Researcher: This site on bacterial kynurenine formamidase mixes greasy side chains with lysines and acidic residues. How can a nanobody cover the former while accommodating the charges?

The target is MYSIDNSNNIIDISVPIDGQIPLWPDSLAPEVISVHSIEHEDGVNETRISMGMHAGSHLDAPSHFIKDAKSMNDLDLNLFFGNAFVVDLPNVPEVKAEDLARANIPEGTERLLIKTSNSKLWERNVGFQKNYVGLTIDAAEWLVKKKIKLVGLDYLSIAKFEQIEEVHVILLGAGIPLLEGINLSEVQEGIYTLISLPLNIQGVEGAPVRAVLIKQ

The starting nanobody is QVQLVESVGGLVQPGDSLRLSCAASGPIDDNYVLAWFRQVPGKEREFVSHIILGKYTLYADSVEGRFTISRDSAKRTVYLQMNTLAPEDTAAYYCAAGRAGYGNSLELEGYVSWGQGTLVTVSS

In silico complex, binder last:
Amino acid sequence: MYSIDNSNNIIDISVPIDGQIPLWPDSLAPEVISVHSIEHEDGVNETRISMGMHAGSHLDAPSHFIKDAKSMNDLDLNLFFGNAFVVDLPNVPEVKAEDLARANIPEGTERLLIKTSNSKLWERNVGFQKNYVGLTIDAAEWLVKKKIKLVGLDYLSIAKFEQIEEVHVILLGAGIPLLEGINLSEVQEGIYTLISLPLNIQGVEGAPVRAVLIKQ
Amino acid sequence: QVQLVESVGGLVQPGDSLRLSCAASGPIDDNYVLAWFRQVPGKEREFVSHIILGKYTLYADSVEGRFTISRDSAKRTVYLQMNTLAPEDTAAYYCAAGRAGYGNSLELEGYVSWGQGTLVTVSS
Repeated sequence: MYSIDNSNNIIDISVPIDGQIPLWPDSLAPEVISVHSIEHEDGVNETRISMGMHAGSHLDAPSHFIKDAKSMNDLDLNLFFGNAFVVDLPNVPEVKAEDLARANIPEGTERLLIKTSNSKLWERNVGFQKNYVGLTIDAAEWLVKKKIKLVGLDYLSIAKFEQIEEVHVILLGAGIPLLEGINLSEVQEGIYTLISLPLNIQGVEGAPVRAVLIKQ
Repeated sequence: QVQLVESVGGLVQPGDSLRLSCAASGPIDDNYVLAWFRQVPGKEREFVSHIILGKYTLYADSVEGRFTISRDSAKRTVYLQMNTLAPEDTAAYYCAAGRAGYGNSLELEGYVSWGQGTLVTVSS
């Protein structure tokens, strides 16, 4: 039985899209532009946004790194909601296979969210932090072997900075979409219901998401 | 639709090597995941190895360090080099092809083309 009748059950793990978010190097900043304003006597408030698909909280589809692979709107929506496990790895400089193997990740976990010290970075007015905690190649291989169907991490990239292509291709090429840019600072390790449905933007390799966890 | 044909397997002794090949009926470009699975009679077909984009290999724990997957695009062929064979490696071996990112590469459903299977027997 699923219930959302208590606001304390819902944890918003999305980062706000504003002028303060960290941006991947060489990325264009999101532009959130008031085109009409009641304050300026336009009779209505109306806003336009221009942003990259991989800014803030977002999902990656295989076409992000793989020619002719599935785009976001080709993926089964059932991947993006359901039981998920949050693993807490607070004291690692990178996520290695041995860190995942030693953790308390239940057998048969299909959706895994990895909480690290990265979550603290969202609360600051700072730019991109190159030394963020990311997955190594062997961690990506470990996740594929465990038949994980969706994996997320609490920074702009799931992959450690030095292994971006390798980790993305290993995971996306194995059919595992990636939930990036989430904030897990308010989340304890455990089992939750994840809801992370992407915007229905046709033909794109990634999409913004409002991601939430629901306590069970 | 790419058709796949495995080489003839064989009967070998423990510690021997054997190389399987799998020929494709058509072009296999870099967008394919190519894989080997195996099935011991009475058990589920299980993942052995895959190669993604001709480059990123993965091996089941039971074969890592002993087996090597490789691809020759010009010959439209995927290989499985099996070294240090043991009786537990006895199985029917199947090659498989699917498009990268179209399905889970460790699951049977991630593949659209399959070979007929070839028996490898390692005597005890």

Modeller: Every structure and outcome here is computed, so the effects are plausible but untested. Numbering runs sequentially along each chain, without an antibody scheme. Each step makes substitutions in the template, the best binder so far.

Researcher: Take V33D in CDR1 with I52F in CDR2. V33 grazes target G173, while I52 rests against G173 and A174.

Modeller: Predicted binding is weaker, so the template stays. D33 finds no steady partner, and F52 shifts to target I66 and V169, which binder A100 and L53 respectively lose. The ring may crowd its neighbours.

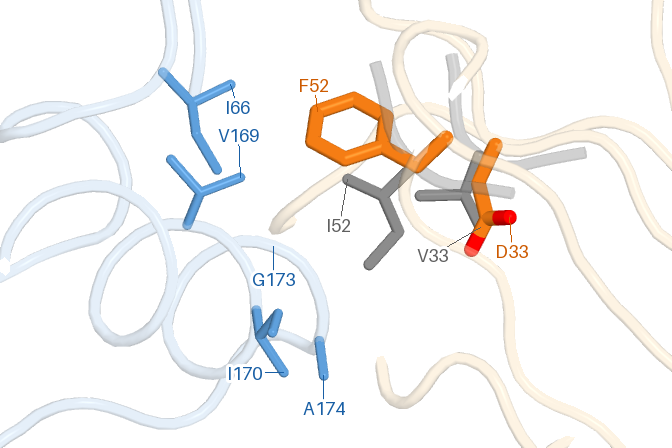
I52F and V33D near target I66, V169, G173 and A174, with old side chains gray, new ones orange and target residues blue. Here and below, any dashes link polar atoms that lie close in one sampled model; the description keeps to bonds found in a majority of the models.

Researcher: What about Y102E and V112E in CDR3? Y102 hydrogen-bonds to target D68's backbone and lies against A69 and K70. V112 has no steady contact.

Modeller: The pair is predicted to be helpful and becomes the template. E102 keeps a backbone hydrogen bond to target K70 and adds a salt bridge, while E112 stays unengaged. Charge pairing may contribute, though neither substitution is isolated.

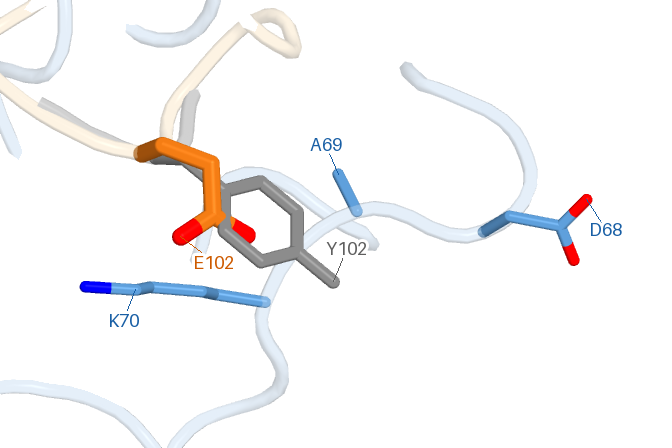
Y102E beside target D68, A69 and K70.

Researcher: And A100M with S105Y in CDR3? A100 touches target I66, and S105 makes a backbone-to-backbone hydrogen bond with A174.

Modeller: The modelled interaction gets much weaker. M100 still touches I66, but Y105 cedes the hydrogen bond to binder N104, and CDR2 loses several contacts. The added bulk probably displaces the loops.

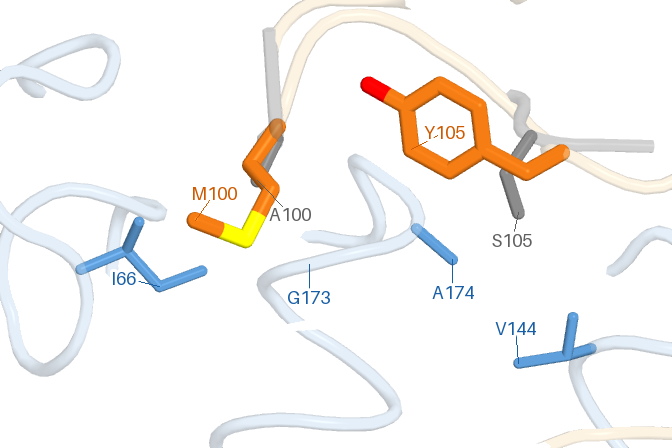
S105Y and A100M near target I66, G173 and A174.

Researcher: In CDR2, consider L53V, T57L and L58S. L53 covers target I66 and V169, T57 brushes E141, and L58 nestles against E141, V144 and K145.

Modeller: They are predicted to diminish binding greatly. L57 still only brushes E141, while V53 and S58 barely reach V169 and K145. Shortening both leucines likely sacrifices buried surface.

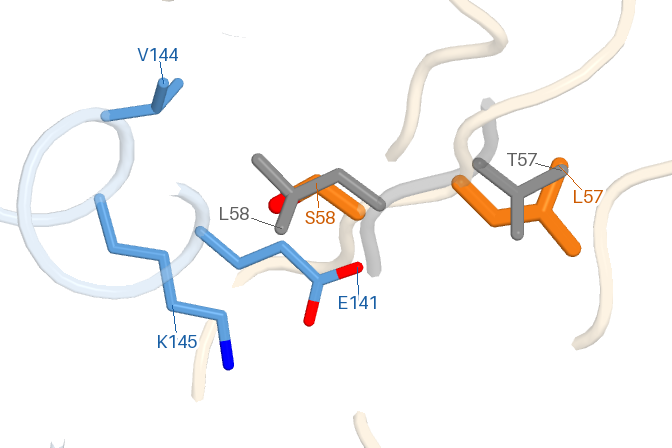
L58S and T57L by target E141, V144 and K145.

Researcher: Suppose those same leucines grow instead, with L53Y and L58K?

Modeller: Predicted binding is far weaker, and no reliable pose emerges. K58 might be repelled by target K145, but that is conjecture.

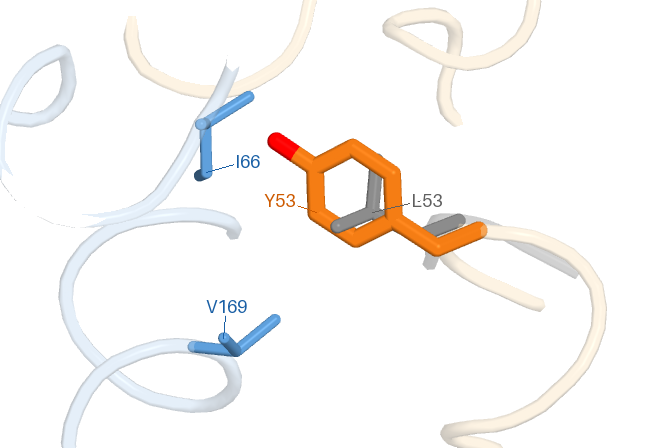
L53Y, overlaid on the earlier pose, near target I66 and V169.

Researcher: How about I52R, Y56I and A100F? I52 sits on target G173 and A174, A100 on I66, and CDR2's Y56 across E166, V169 and I170.

Modeller: The set is predicted to be very harmful, leaving the binder's placement uncertain. Crowding at 52 and 100 could matter, as could losing the broad tyrosine ring.

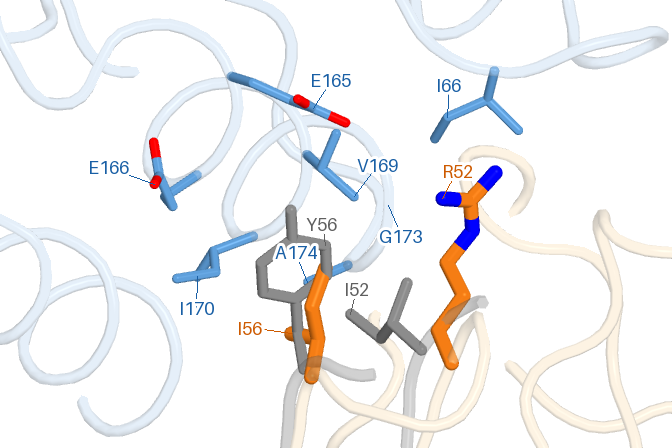
Y56I and I52R, overlaid on the earlier pose, near target E166, V169, I170 and G173.

Researcher: Consider Y59R in CDR2, with E102Y and L106W in CDR3. Y59's backbone bonds to target K145, E102 pairs with K70, and L106 touches V144, K145 and K147.

Modeller: The modelled interaction gets far weaker. R59 only skims K145, W106 retains just K145, and Y102 gives up the salt bridge. Binder S105 also loses its hydrogen bond, suggesting that CDR3 is unseated.

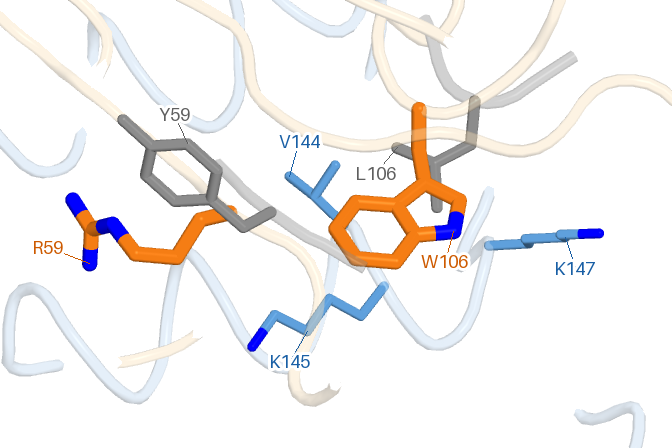
L106W and Y59R beside target V144, K145 and K147.

Researcher: What do Y56Q, L58Q and N104T do? Y56 and L58 cover the patches around target V169 and V144, while CDR3's N104 grazes K147, I148 and A174.

Modeller: They are predicted to diminish binding sharply, with no dependable pose. Polar glutamines are probably poor covers for those greasy surfaces.

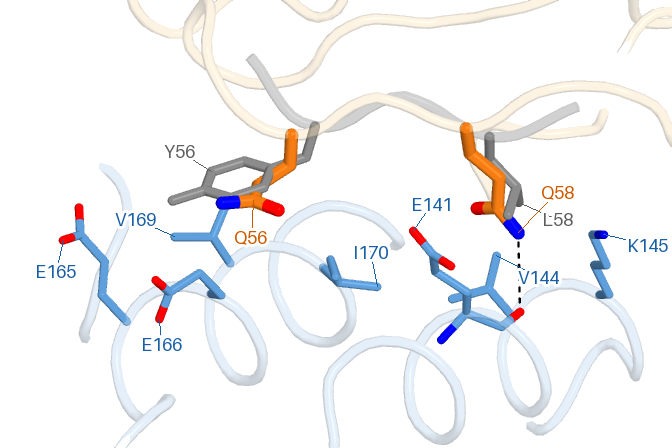
Y56Q and L58Q near target V144, K145, V169 and I170.

Researcher: Take L53R, N104F and E107D. L53 lies on target I66 and V169, N104 hardly touches anything, and CDR3's E107 pairs with K147.

Modeller: Predicted binding is stronger, and all three enter the template. R53 keeps V169 and forms a salt bridge with target E165. F104 settles against V144, K147, K149 and I176, and D107 pairs with K149. Binder N31 loses target K67, but the new burial and charge pairing plausibly outweigh that.

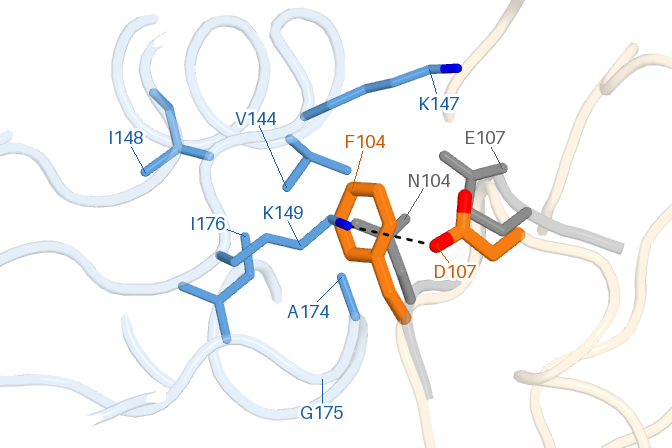
N104F and E107D among target V144, K147, K149 and I176.

Researcher: And A100S, G101M and S105V? A100 now touches target I66 and G173, while the backbones of G101 and S105 bond to G173 and A174.

Modeller: These are predicted to be severely harmful, and the pose is unresolved. Backbone pairing needs a close approach, which larger side chains may obstruct.

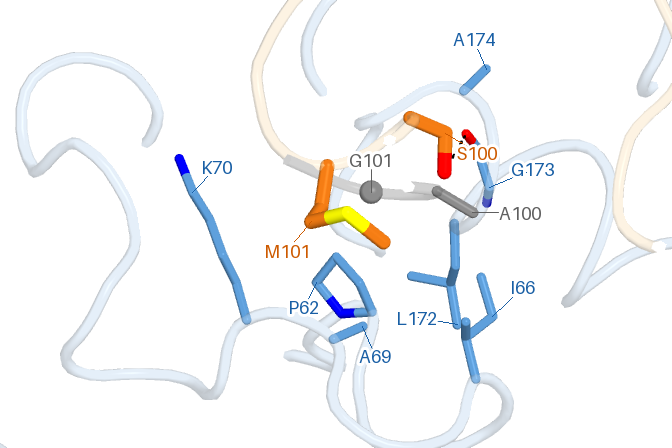
G101M and A100S near target I66, G173 and A174.

Researcher: What about V33Q, L58Y and A100W? V33 still brushes target G173, L58 lies by V144, and A100 by I66.

Modeller: Predicted binding is much weaker, without a trustworthy pose. All three grow, so crowding is possible, but the culprit is unclear.

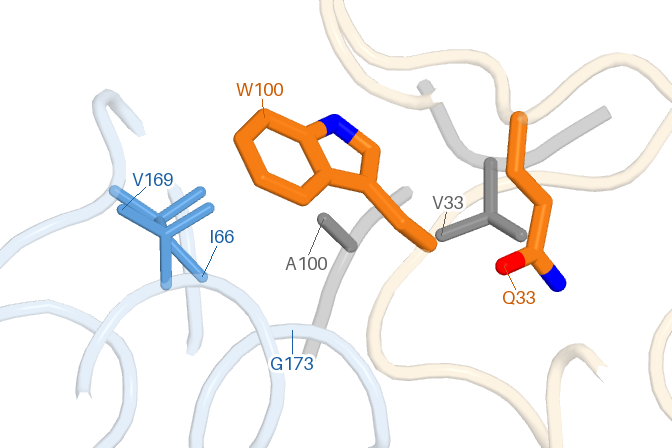
A100W and V33Q near target I66, V169 and G173.

Researcher: Consider L58F, G101R and F104Y. L58 and F104 both touch target V144, and G101 bonds to G173.

Modeller: The modelled interaction gets far weaker, again with no convincing placement. Arginine may not fit where glycine approaches the target backbone.

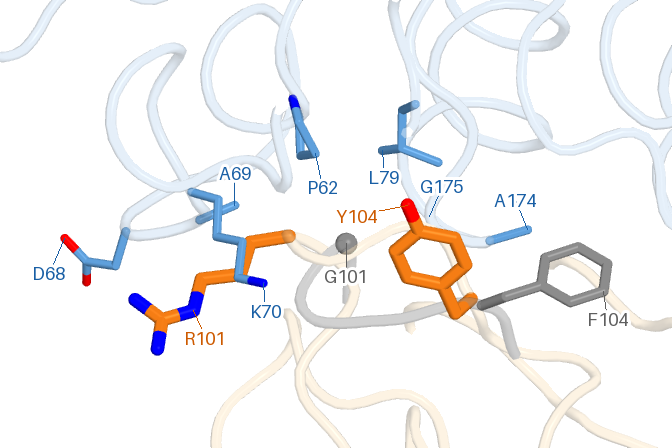
F104Y and G101R, overlaid on the earlier pose, near target K70, A174 and G175.

Researcher: Suppose F104Y comes with I52Y and R99Q instead? I52 rests on target G173 and A174, and CDR3's R99 pairs with D68.

Modeller: That is predicted to diminish binding. Y104 keeps the ring's contacts and hydrogen-bonds to the backbones of target V144, K147 and I148, so it seems to fit. But Q99 loses its partner, Y52 moves onto I66 and V169, and binder R53 loses E165 and V169. As with F52, a ring here may displace its neighbours.

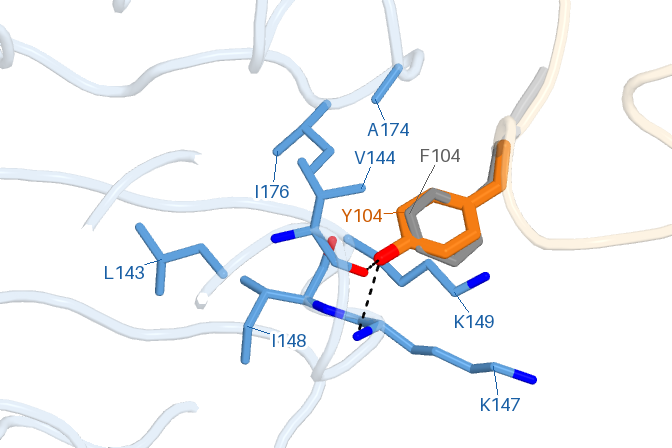
F104Y beside target V144, K147, I148 and I176.

Researcher: How do R53G, E102T and F104R fare? R53 pairs with target E165, E102 now touches K70 without a salt bridge, and F104 lies between K147 and K149.

Modeller: They are predicted to be very harmful, and no credible pose remains. Glycine removes the side chain at 53, and R104 would probably face repulsion from those lysines.

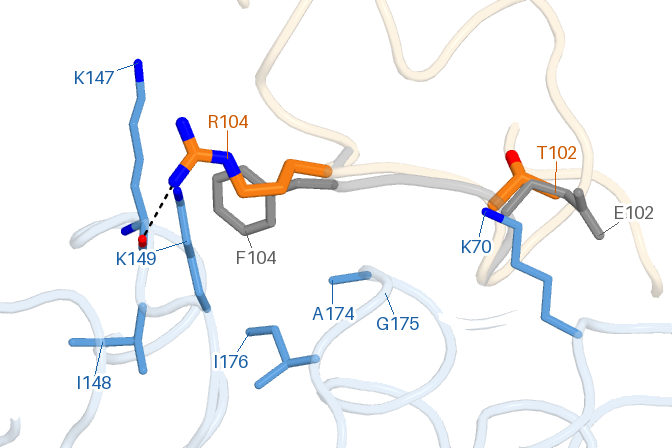
F104R and E102T near target K70, K147 and K149.

Researcher: And E102T alone, at that contact with target K70?

Modeller: It is predicted to boost binding and joins the template, pointing to R53G or F104R as the previous step's problem. T102 barely meets K70, but binder A100 gains a backbone hydrogen bond to it and E112 a salt bridge. Binder N31 also reaches target D68. The benefit seems to come from the loop resettling.

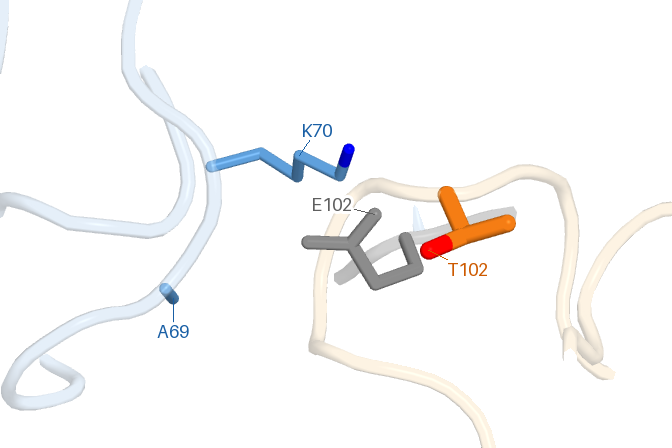
E102T beside target A69 and K70.

Researcher: What about R53L, T102Q and F104N? R53 now engages target F65's backbone, I66, E165 and V169. T102 skims K70, and F104 covers V144 and I176.

Modeller: Predicted binding is weaker. L53 holds only V169, while Q102 and N104 make glancing contacts. Binder D107 switches to target K147, and E112 loses K70. This suggests that R53 or F104 is valuable, without separating them.

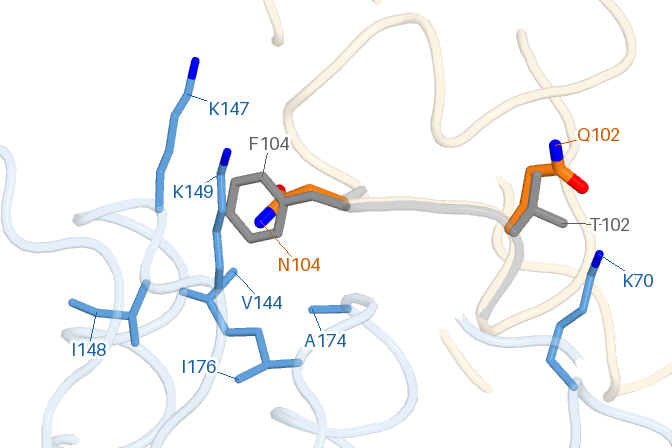
F104N and T102Q near target K70, V144, K147 and I176.

Researcher: Take I52M alone, where isoleucine sits on target G173 and A174.

Modeller: The modelled interaction gets much weaker. M52 touches only G173. Binder A100 loses I66 and its bond to K70, although G101 and T102 regain backbone bonds. Isoleucine's branched shape may brace CDR3 in a way flexible methionine cannot.

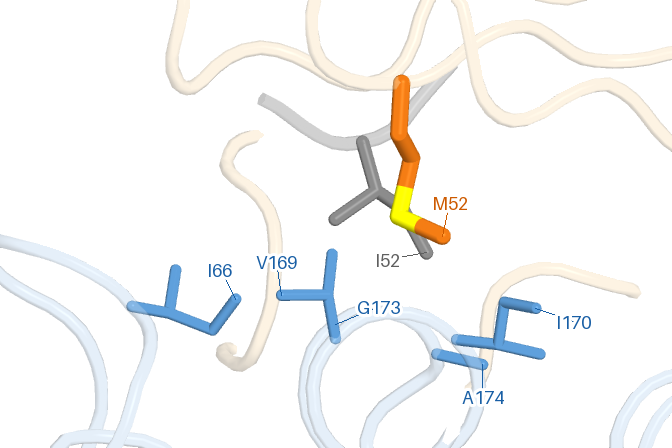
I52M near target I66, V169, G173 and A174.

Researcher: Which design comes out best overall?

Modeller: The template from the E102T step, carrying L53R, Y102T, N104F, E107D and V112E. Its predicted binding is far stronger than the start's, with a confident modelled interface.

Its sequence is QVQLVESVGGLVQPGDSLRLSCAASGPIDDNYVLAWFRQVPGKEREFVSHIIRGKYTLYADSVEGRFTISRDSAKRTVYLQMNTLAPEDTAAYYCAAGRAGTGFSLDLEGYESWGQGTLVTVSS

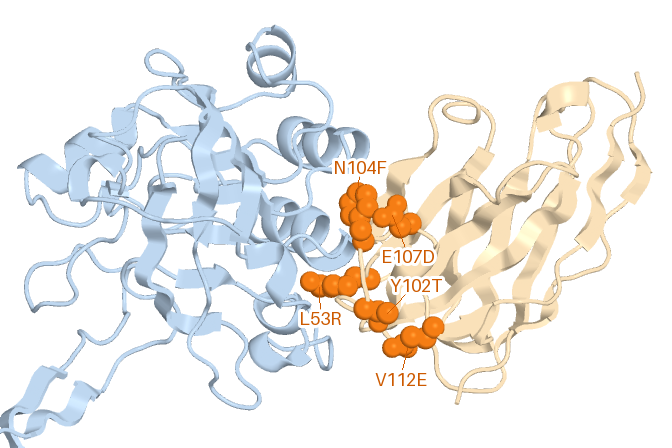
The final complex, with the target pale blue, the binder pale orange and side chains differing from the start as orange spheres.

Researcher: So what does this target want?

Modeller: The predictions favor nonpolar cover edged with complementary charges. That means branched I52 on target G173 and A174, aromatic Y56 over V169 and I170, and L58, L106 and a ring at 104 around V144. Long, positive R53 reaches target E165, while acidic framework residues D61 and E64 meet K145, D107 meets K149, and E112 meets K70.

They also favor small residues at binder positions 100, 101 and 105, where backbones approach closely, and threonine over glutamate at 102. They argue against methionine or rings at 52, replacing L58, and positive charge among the target's lysines. Most substitutions come in groups, so the preferences for I52 and T102 have the most direct support.